Changes to a minibinder against HicB

The target is the HicB protein from Desulfovibrionaceae, with the sequence: MNIMKYKDFIGEFEYDAEGRCFHGRVVNIRDTVTFEGASVPELEQALADSVEDYLEFCRDLGREPDKPFSGKFNIRLTPQNHRLVATAAKAVGKSLNAFASEALEREARALLG

The starting design, a 75-residue minibinder, had the sequence: DDEIKKKFREILDRLEELVEKHPGSPSYERILFYYHYALTSYNKILEIKDEEAREKRLERFFNRFERILKLLEKQ

The two are predicted to dock like this:
């Protein structure tokens, strides 16, 4: 996957062969932020410019900007459930983290559609 | 106010024309994404209460979408 970063913002991009340009979007916030460029260096600058403009736009609106999702958070389990989840992960040949992250994604998708 | 609405409609019309000219194009999803982005951005700009800031944002919006449309219309 084609990604680049500016501060805590992650941009994904793809090449548009018809337009001979790159099109990108920031993927770890809810708000829409796009960036475009004809080369990778131009695209990197465009990402930075778009993120800074987004932050300024939020100030003009009087809003807090979306905090980028890091992909990390902590959970607390009872000792019994910790053992249960760890045992289940081992039974299917996965690390605790891999088992848990896949289960959380699955449940979230099932709820949100 | 009326002039600004007309300029915005022109942007939407150009995006709609691109969708109609390129049905099944690999760019179809991208054009629809920019259409949604134009709508949400424009509506957010109209919420800005400070007239000078709102006018500045409208100018940036129109300049940005002109660049985007030129990239999309380049075939």
């Amino acid at each position: 996957m084609n990604i680049m970063k500016y501060k805590d913002f992650i941009g994904e991009f793809e090449y548009d062969a018809e337009g001979r340009c790159f099109h990108g979007r920031v993927v770890n916030i809810r708000d829409t932020v796009t960036f475009e460029g004809a080369s990778v260096p131009e695209l990197e600058q465009a990402l930075a410019d778009s993120v800074e403009d987004y932050l300024e736009f939020c100030r003009d609106l009087g809003r807090e900007p979306d905090k980028p999702f890091s992909g990390k958070f902590n959970i607390r389990l009872t000792p019994q459930n910790h053992r249960l989840v760890a045992t289940a992960a081992k039974a299917v040949g996965k690390s605790l983290n891999a088992f848990a992250s896949e289960a959380l994604e699955r449940e979230a998708r099932a709820l949100l559609g | 106010d009326d002039e600004i609405k007309k300029k915005f409609r022109e942007i939407l019309d150009r995006l709609e024309e691109l969708v109609e000219k390129h049905p099944g194009s690999p760019s179809y999803e991208r054009i629809l994404f920019y259409y949604h982005y134009a709508l949400t951005s424009y509506n957010k700009i109209l919420e800005i209460k400070d007239e000078e800031a709102r006018e500045k944002r409208l100018e940036r919006f129109f300049n940005r979408f002109e660049r985007i449309l030129k990239l999309l219309e380049k075939q």

Nothing was measured in the laboratory; every structure and outcome here is a computed prediction.

Round 1. With Phe33Asn + Lys44Gly + Arg57Tyr + Lys70Ala, the binder was predicted to bind worse than the starting design, which remained the reference. Arg57 had formed salt bridges with target Asp53, Glu56 and Asp60, whereas tyrosine offered hydrogen bonds and packing but no charge. Gly44 gave up a salt bridge to target Asp31, and Asn33 only grazed target residues that phenylalanine had covered. Position 70 had no lasting contact either way.

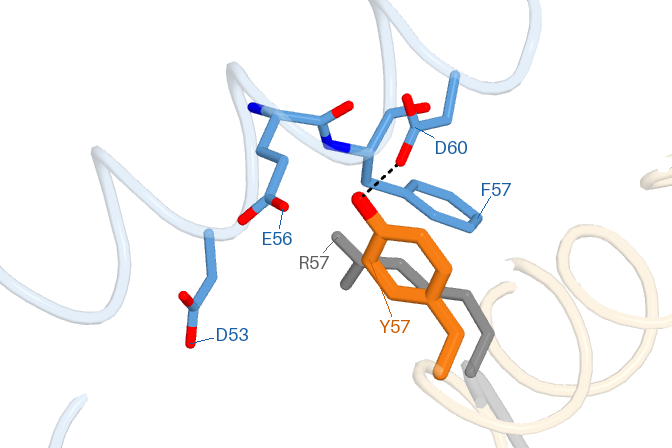
Arg57Tyr beside target Asp53, Glu56, Phe57 and Asp60, with the old side chain gray, the new one orange and target residues blue. Here and below, any dashes link polar atoms that lie close in one sampled model; some don't hold up in repeat predictions, and the text doesn't count them.

Round 2. Arg30Tyr + Arg57His + Arg64Lys, when placed in the reference, shifted predicted binding favorably. On helix 2, Tyr30 replaced salt bridges to target Glu14 and Asp16 with a hydrogen bond to Glu14, still lying against Asp16 and His23. On helix 3, His57 hydrogen-bonded to target Asp60, and the binder's Lys56 gained a salt bridge there. Lys64 kept arginine's bonds to target Thr34 and Glu36. Fit may have mattered more than charge pairing alone. All three changes entered the reference.

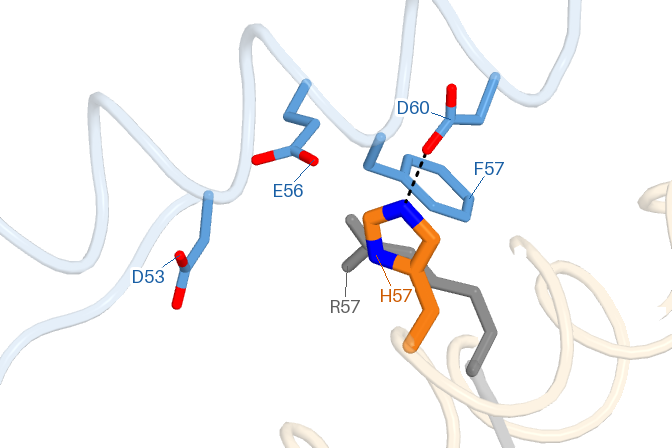
Arg57His with target Asp53, Glu56, Phe57 and Asp60.

Round 3. As a result of Phe33Pro + Glu47Asn + Ile48Tyr, much predicted affinity was lost, and the binder could not be placed reliably. Proline lacks a backbone amide hydrogen and may have distorted helix 2. Tyrosine may also have been too bulky for the loop site where Ile48 had met target Phe57, Asp60 and Leu61.

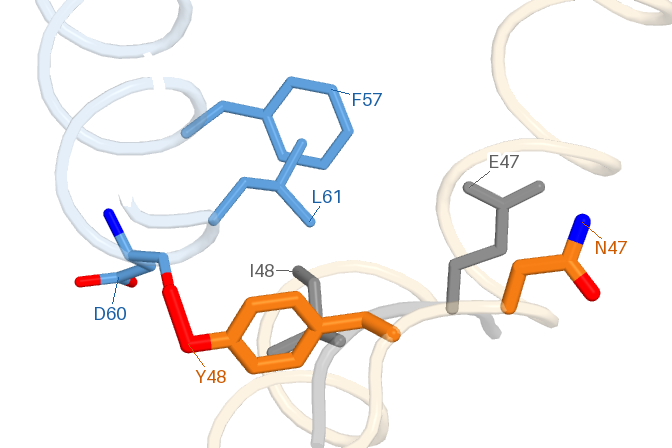
Ile48Tyr and Glu47Asn with target Phe57, Asp60 and Leu61.

Round 4. Applied to this binder, Tyr30Asn + Tyr34Phe + Lys56Leu was predicted to be detrimental. Asn30 lost steady contact with the target strands. Phe34 lacked the hydroxyl that had bonded to target His23 and Glu36, and Leu56 could not pair with target Glu56 and Asp60. Each change removed polar interactions, so any could have contributed.

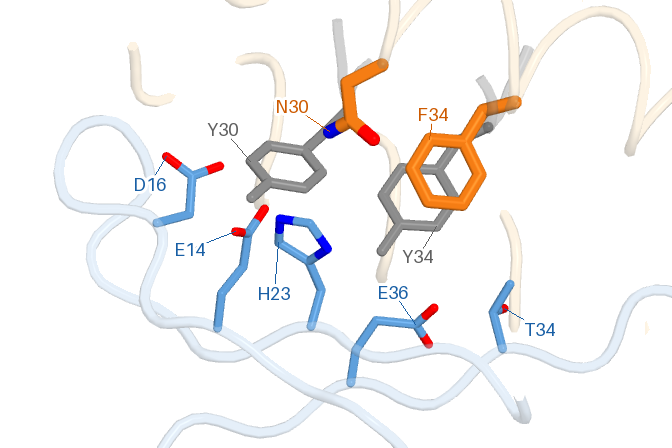
Tyr34Phe and Tyr30Asn with target Glu14, Asp16, His23, Thr34 and Glu36.

Round 5. For the Phe33Trp + Tyr37Pro + Lys64Arg + Arg67Glu variant, binding was expected to fall far below the reference. Trp33 shifted toward target His23 and Gly24, while Pro37 lost target Thr34 and probably strained helix 2. Arg64 preserved lysine's contacts, but Glu67 gave up a salt bridge to target Glu42 and a hydrogen bond to the Glu36 backbone.

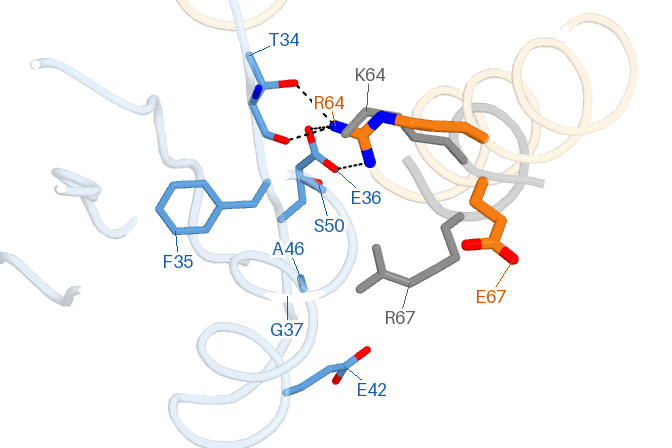
Lys64Arg and Arg67Glu with target Thr34, Phe35, Glu36 and Glu42.

Round 6. Applied to the reference, Ile45Arg + Glu47Ser + Arg67Val strongly disfavored predicted binding, leaving no dependable model of the complex. Ile45 had rested on target Phe57, a nonpolar surface likely ill suited to a charged side chain. Valine could not supply Arg67's polar bonds, while Glu47 had had little contact to lose.

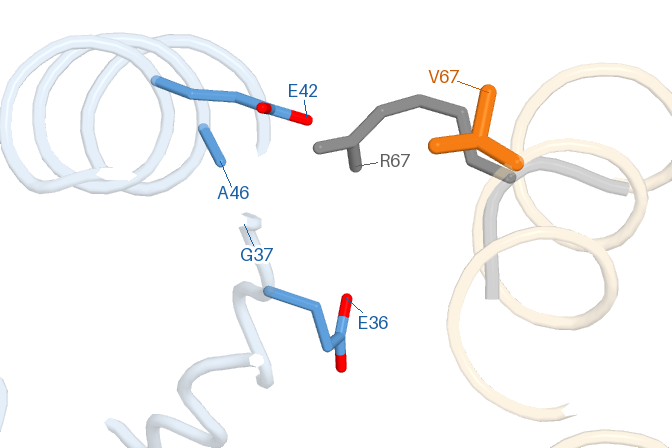
Arg67Val, overlaid on the reference's pose, with target Glu36, Gly37, Glu42 and Ala46.

Round 7. With Phe33Asn + Tyr37Asp + Ile48Leu + Arg60Lys, the binder ended up binding better in the prediction. Asn33 hydrogen-bonded to target Arg25, and Asp37 bonded to both the side chain and backbone of target Thr34. Short polar residues plausibly suited this exposed strand surface. Leu48 kept isoleucine's contacts, and Lys60 kept the salt bridges to target Asp53 and Glu56. Phe33Asn had also appeared in the weaker variant of round 1, so context may matter. All four changes entered the reference.

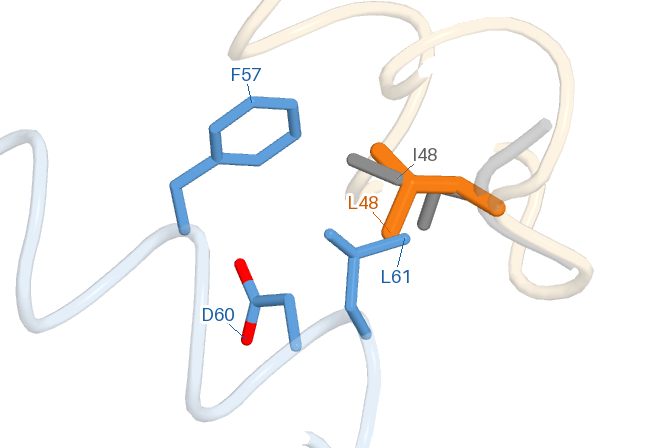
Ile48Leu with target Phe57, Asp60 and Leu61.

Round 8. His36Tyr + Asp37Glu + Glu47Ala + Arg67Glu left predicted binding about where it was, and the reference stood. Glu37 retained both hydrogen bonds to target Thr34, although Tyr36 only brushed target Thr32. The salt bridges from Glu47 to target Arg63 and from Arg67 to target Glu36 disappeared, suggesting that neither was essential here.

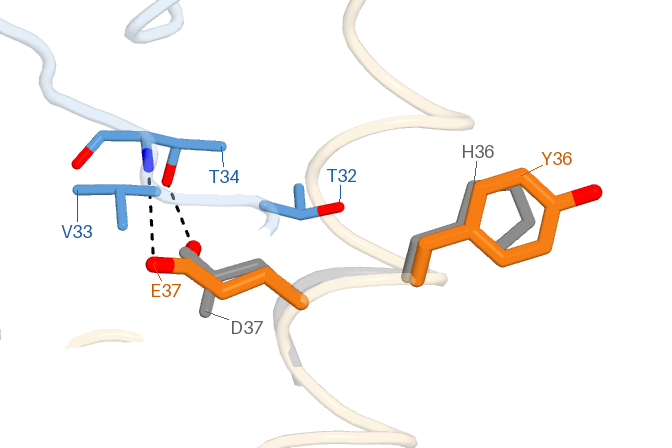
Asp37Glu and His36Tyr with target Thr32, Val33 and Thr34.

Round 9. As a result of Tyr34Phe + Ile45Met + Lys56Asn + Lys64Arg, predicted affinity dropped sharply, and no trustworthy binding arrangement emerged. As in round 4, the changes removed the hydroxyl that bonded to target His23 and the charge that paired with target Glu56 and Asp60. Flexible methionine may also have fitted target Phe57 less well than isoleucine.

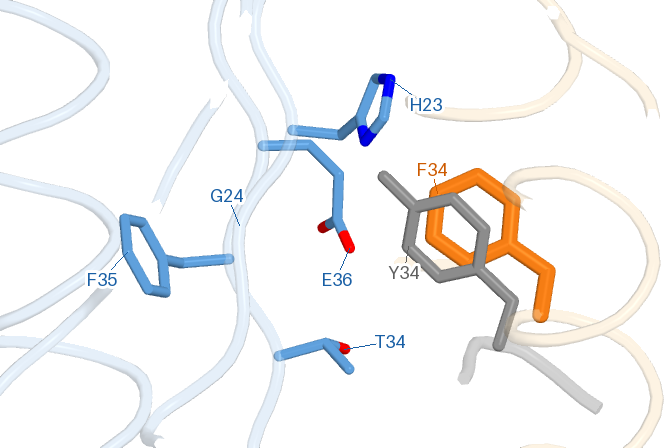
Tyr34Phe with target His23, Gly24, Thr34, Phe35 and Glu36.

Round 10. Applied to this binder, Glu47Met + Lys60Arg + Leu71Arg was predicted to be roughly neutral and was not carried forward. Met47 traded the salt bridge to target Arg63 for contact with target Leu61, and Arg60 kept lysine's acidic partners. Arg71 stayed against target Cys21 and added salt bridges to Glu36 and Glu42, but exposed charge pairs often yield little because they compete with water.

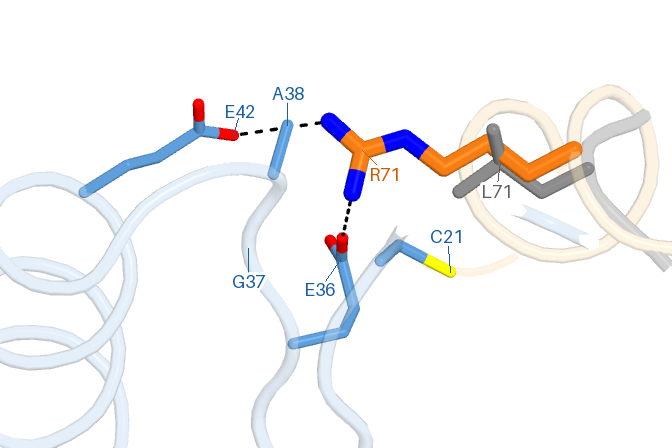
Leu71Arg with target Cys21, Glu36 and Glu42.

Round 11. For Asn33Met + Lys44Leu + Ala53Ile + His57Asp, binding was expected to decrease relative to the reference. Met33 lost the hydrogen bond to target Arg25. Leu44 still touched target Phe57 and Leu61 but could not pair with Asp31. Ile53, like alanine, lay against target Asp60, while Asp57 put a probably repulsive negative charge beside it.

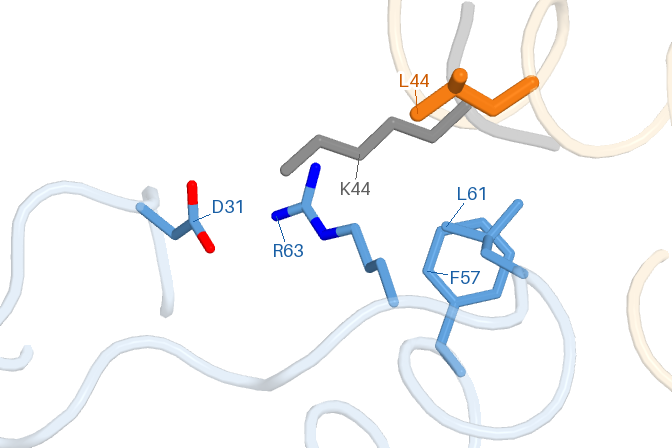
Lys44Leu with target Asp31, Phe57, Leu61 and Arg63.

Round 12. Applied to the reference, Asp37Ala + Ile45Ala + Leu48Tyr + Arg67Ala heavily disfavored modelled binding. Ala37 lost the hydrogen bonds to target Thr34, and Ala67 lost the salt bridge to target Glu36. Neither Ala45 nor Tyr48 retained contact with target Phe57, so a polar anchor and a hydrophobic patch appear to have weakened together.

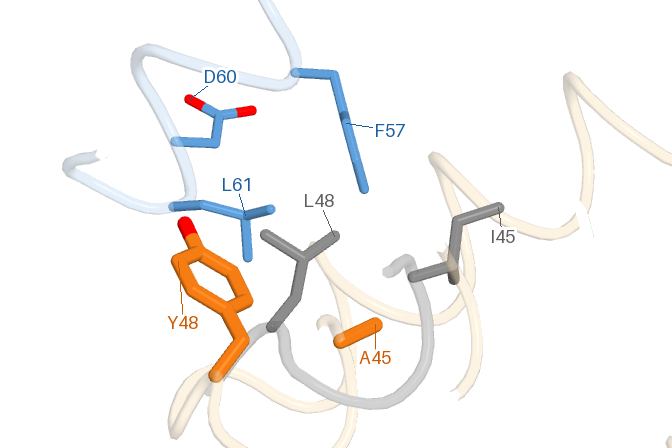
Leu48Tyr and Ile45Ala with target Phe57, Asp60 and Leu61.

Round 13. As for Tyr30Leu + Asn33Tyr + His36Asn + Lys64Tyr, the binder was predicted to bind far worse, and its position became uncertain. All four sites had faced the target strands. Leucine removed the ring lying over target Glu14, Asp16 and His23, while bulky tyrosines may have spoiled the bonds to target Arg25 and Thr34.

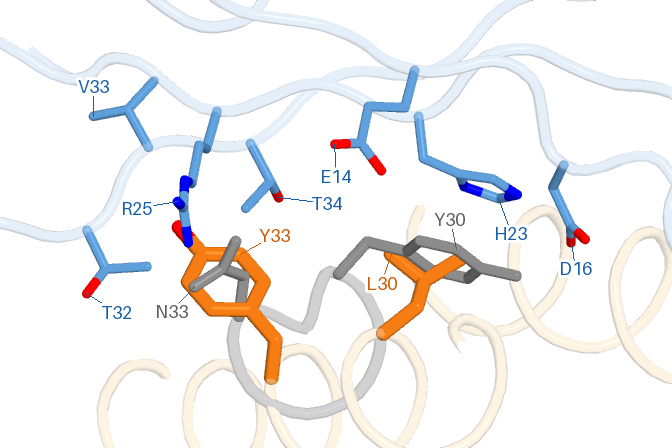
Asn33Tyr and Tyr30Leu with target Glu14, Asp16, His23, Arg25, Thr32 and Thr34.

Round 14. Asp37Ser + Lys44Met + Lys56Arg + His57Arg, when placed in the reference, shifted predicted binding unfavorably. Ser37 seemed too short to bond to target Thr34, and Met44 lost the salt bridge to target Asp31. Arg57 regained its three acidic partners, but Arg56 made no lasting contact and the binder's Lys60 lost target Glu56. The neighboring basic residues may have competed for the same acids.

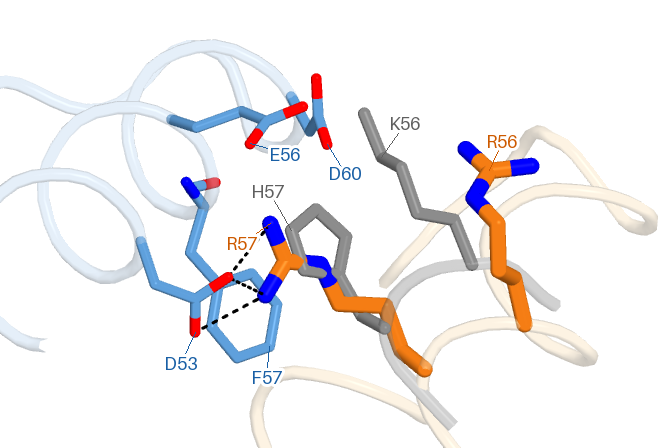
His57Arg and Lys56Arg with target Asp53, Glu56, Phe57 and Asp60.

Round 15. As a result of Tyr34Trp + Leu48Phe + Arg67Ser + Leu72Phe, a great deal of predicted affinity was lost. Trp34 hydrogen-bonded to target Glu36 instead of His23, Ser67 lost its hold on Glu36, and the binder's Asn33 lost its bond to target Arg25. Yet Phe48 kept leucine's partners, and Phe72 added packing against target Gly19, Cys21 and His23. The contacts did not readily explain so large a drop.

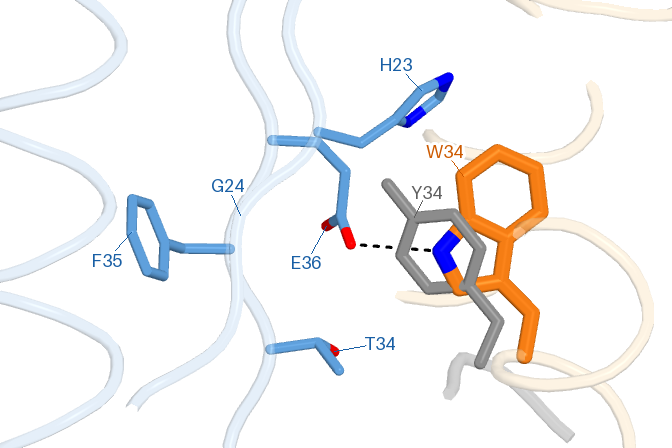
Tyr34Trp with target His23, Gly24, Thr34, Phe35 and Glu36.

Round 16. Applied to this binder, Asn33Thr + Glu47Asp + Arg67Leu + Gln75Tyr was predicted to be detrimental. Tyr75 reproduced glutamine's contacts with target Asp16 and Glu18, but Asp47 and Leu67 lost their salt bridges. Since round 8 tolerated those losses, the likelier causes were the missing hydrogen bonds from position 33 to target Arg25 and from the binder's Asp37 to the target Thr34 backbone.

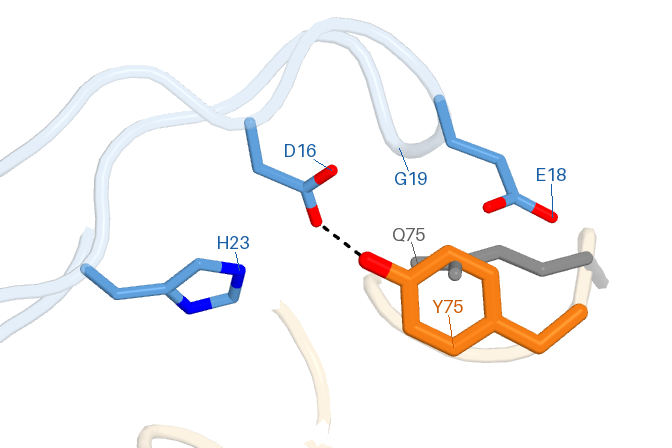
Gln75Tyr with target Asp16, Glu18, Gly19 and His23.

Round 17. For the Ser27Val + Lys44Glu + Arg67Ala + Leu71Ser variant, binding was expected to fall below the reference. Val27 gained contact with target Asp16, and Ala67 lost target Glu36. Ser71 exchanged packing against target Cys21 for a hydrogen bond to Glu36. Glu44 paired with target Arg63 but gave up Asp31 and Leu61, perhaps a poor trade.

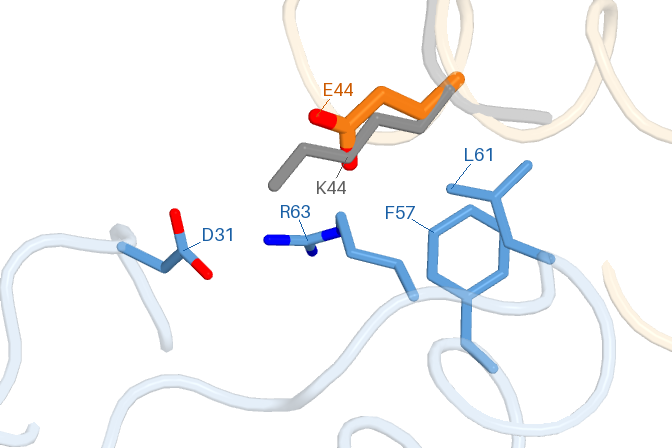
Lys44Glu with target Asp31, Phe57, Leu61 and Arg63.

Round 18. Applied to the reference, Pro26Asn + His57Phe + Lys64Pro + Gln75Arg greatly disfavored predicted binding, and the complex could not be modelled with confidence. Pro64 probably disrupted helix 3 while removing the side chain that bonded to target Thr34. Phe57 on the binder could not replace histidine's hydrogen bond to target Asp60. The effects at positions 26 and 75 could not be separated out.

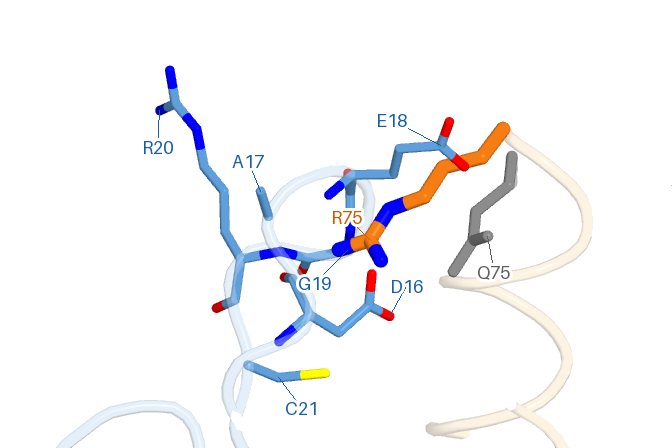
Gln75Arg, overlaid on the reference's pose, with target Asp16, Glu18, Gly19 and Arg20.

Round 19. With Asp37Glu + Ile45Arg + His57Lys + Lys60Val, the binder ended up far weaker in the prediction, with no reliable placement. Glu37 had been tolerated in round 8, which pointed toward the other changes. Arg45 again put a charge where target Phe57 had met isoleucine, Lys57 removed histidine's ring, and Val60 could not pair with target Asp53 and Glu56.

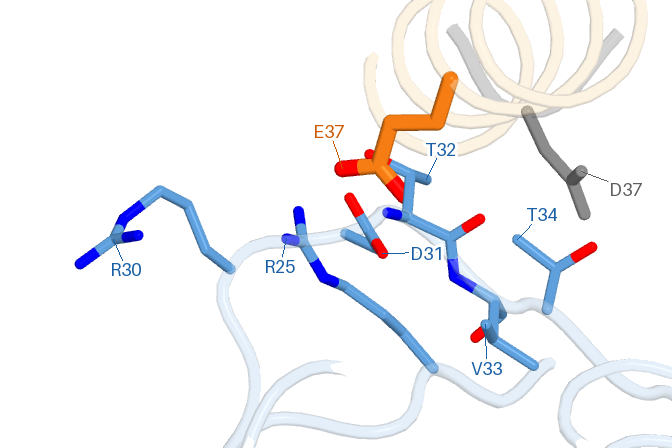
Asp37Glu, overlaid on the reference's pose, with target Arg25, Thr32, Val33 and Thr34.

The best design was that of round 7, carrying Arg30Tyr + Phe33Asn + Tyr37Asp + Ile48Leu + Arg57His + Arg60Lys + Arg64Lys. It was predicted to bind far better than the starting design, with a confidently modelled interface.

Its sequence was: DDEIKKKFREILDRLEELVEKHPGSPSYEYILNYYHDALTSYNKILELKDEEAREKHLEKFFNKFERILKLLEKQ

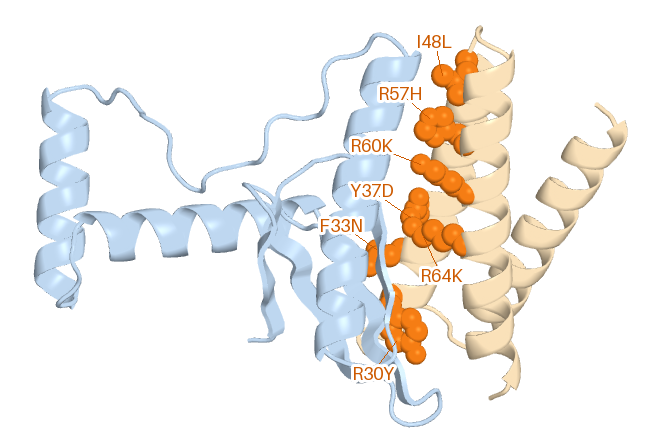
The final complex, with the target pale blue, the binder pale orange and side chains differing from the start as orange spheres.

Because changes always came in groups, the preferences at single positions are inferences. Along the target strands, the predictions favor binder Tyr30 over Glu14, Asp16 and His23, and Tyr34 with its hydroxyl bonded to His23. They also favor Asn33 for target Arg25, and a carboxylate at 37 together with Lys64 for target Thr34.

At the target helix, the predictions favor aliphatic Ile45 and Leu48 on the binder against the patch around Phe57. Binder Lys44 combines packing there with a salt bridge to target Asp31. The nearby target acids, Asp53, Glu56 and Asp60, appear best served by binder Lys56, His57 and either lysine or arginine at 60. Binder positions 36, 47, 67 and 71 accepted some changes with little net effect.

The predictions argue against proline within the binder's helices, aromatic residues at 48, negative charge at 57, and replacing Lys44 or Ile45. Above all, they favor preserving the hydrogen bonds to the target strands and the aliphatic packing at target Phe57 over adding bulk or peripheral salt bridges.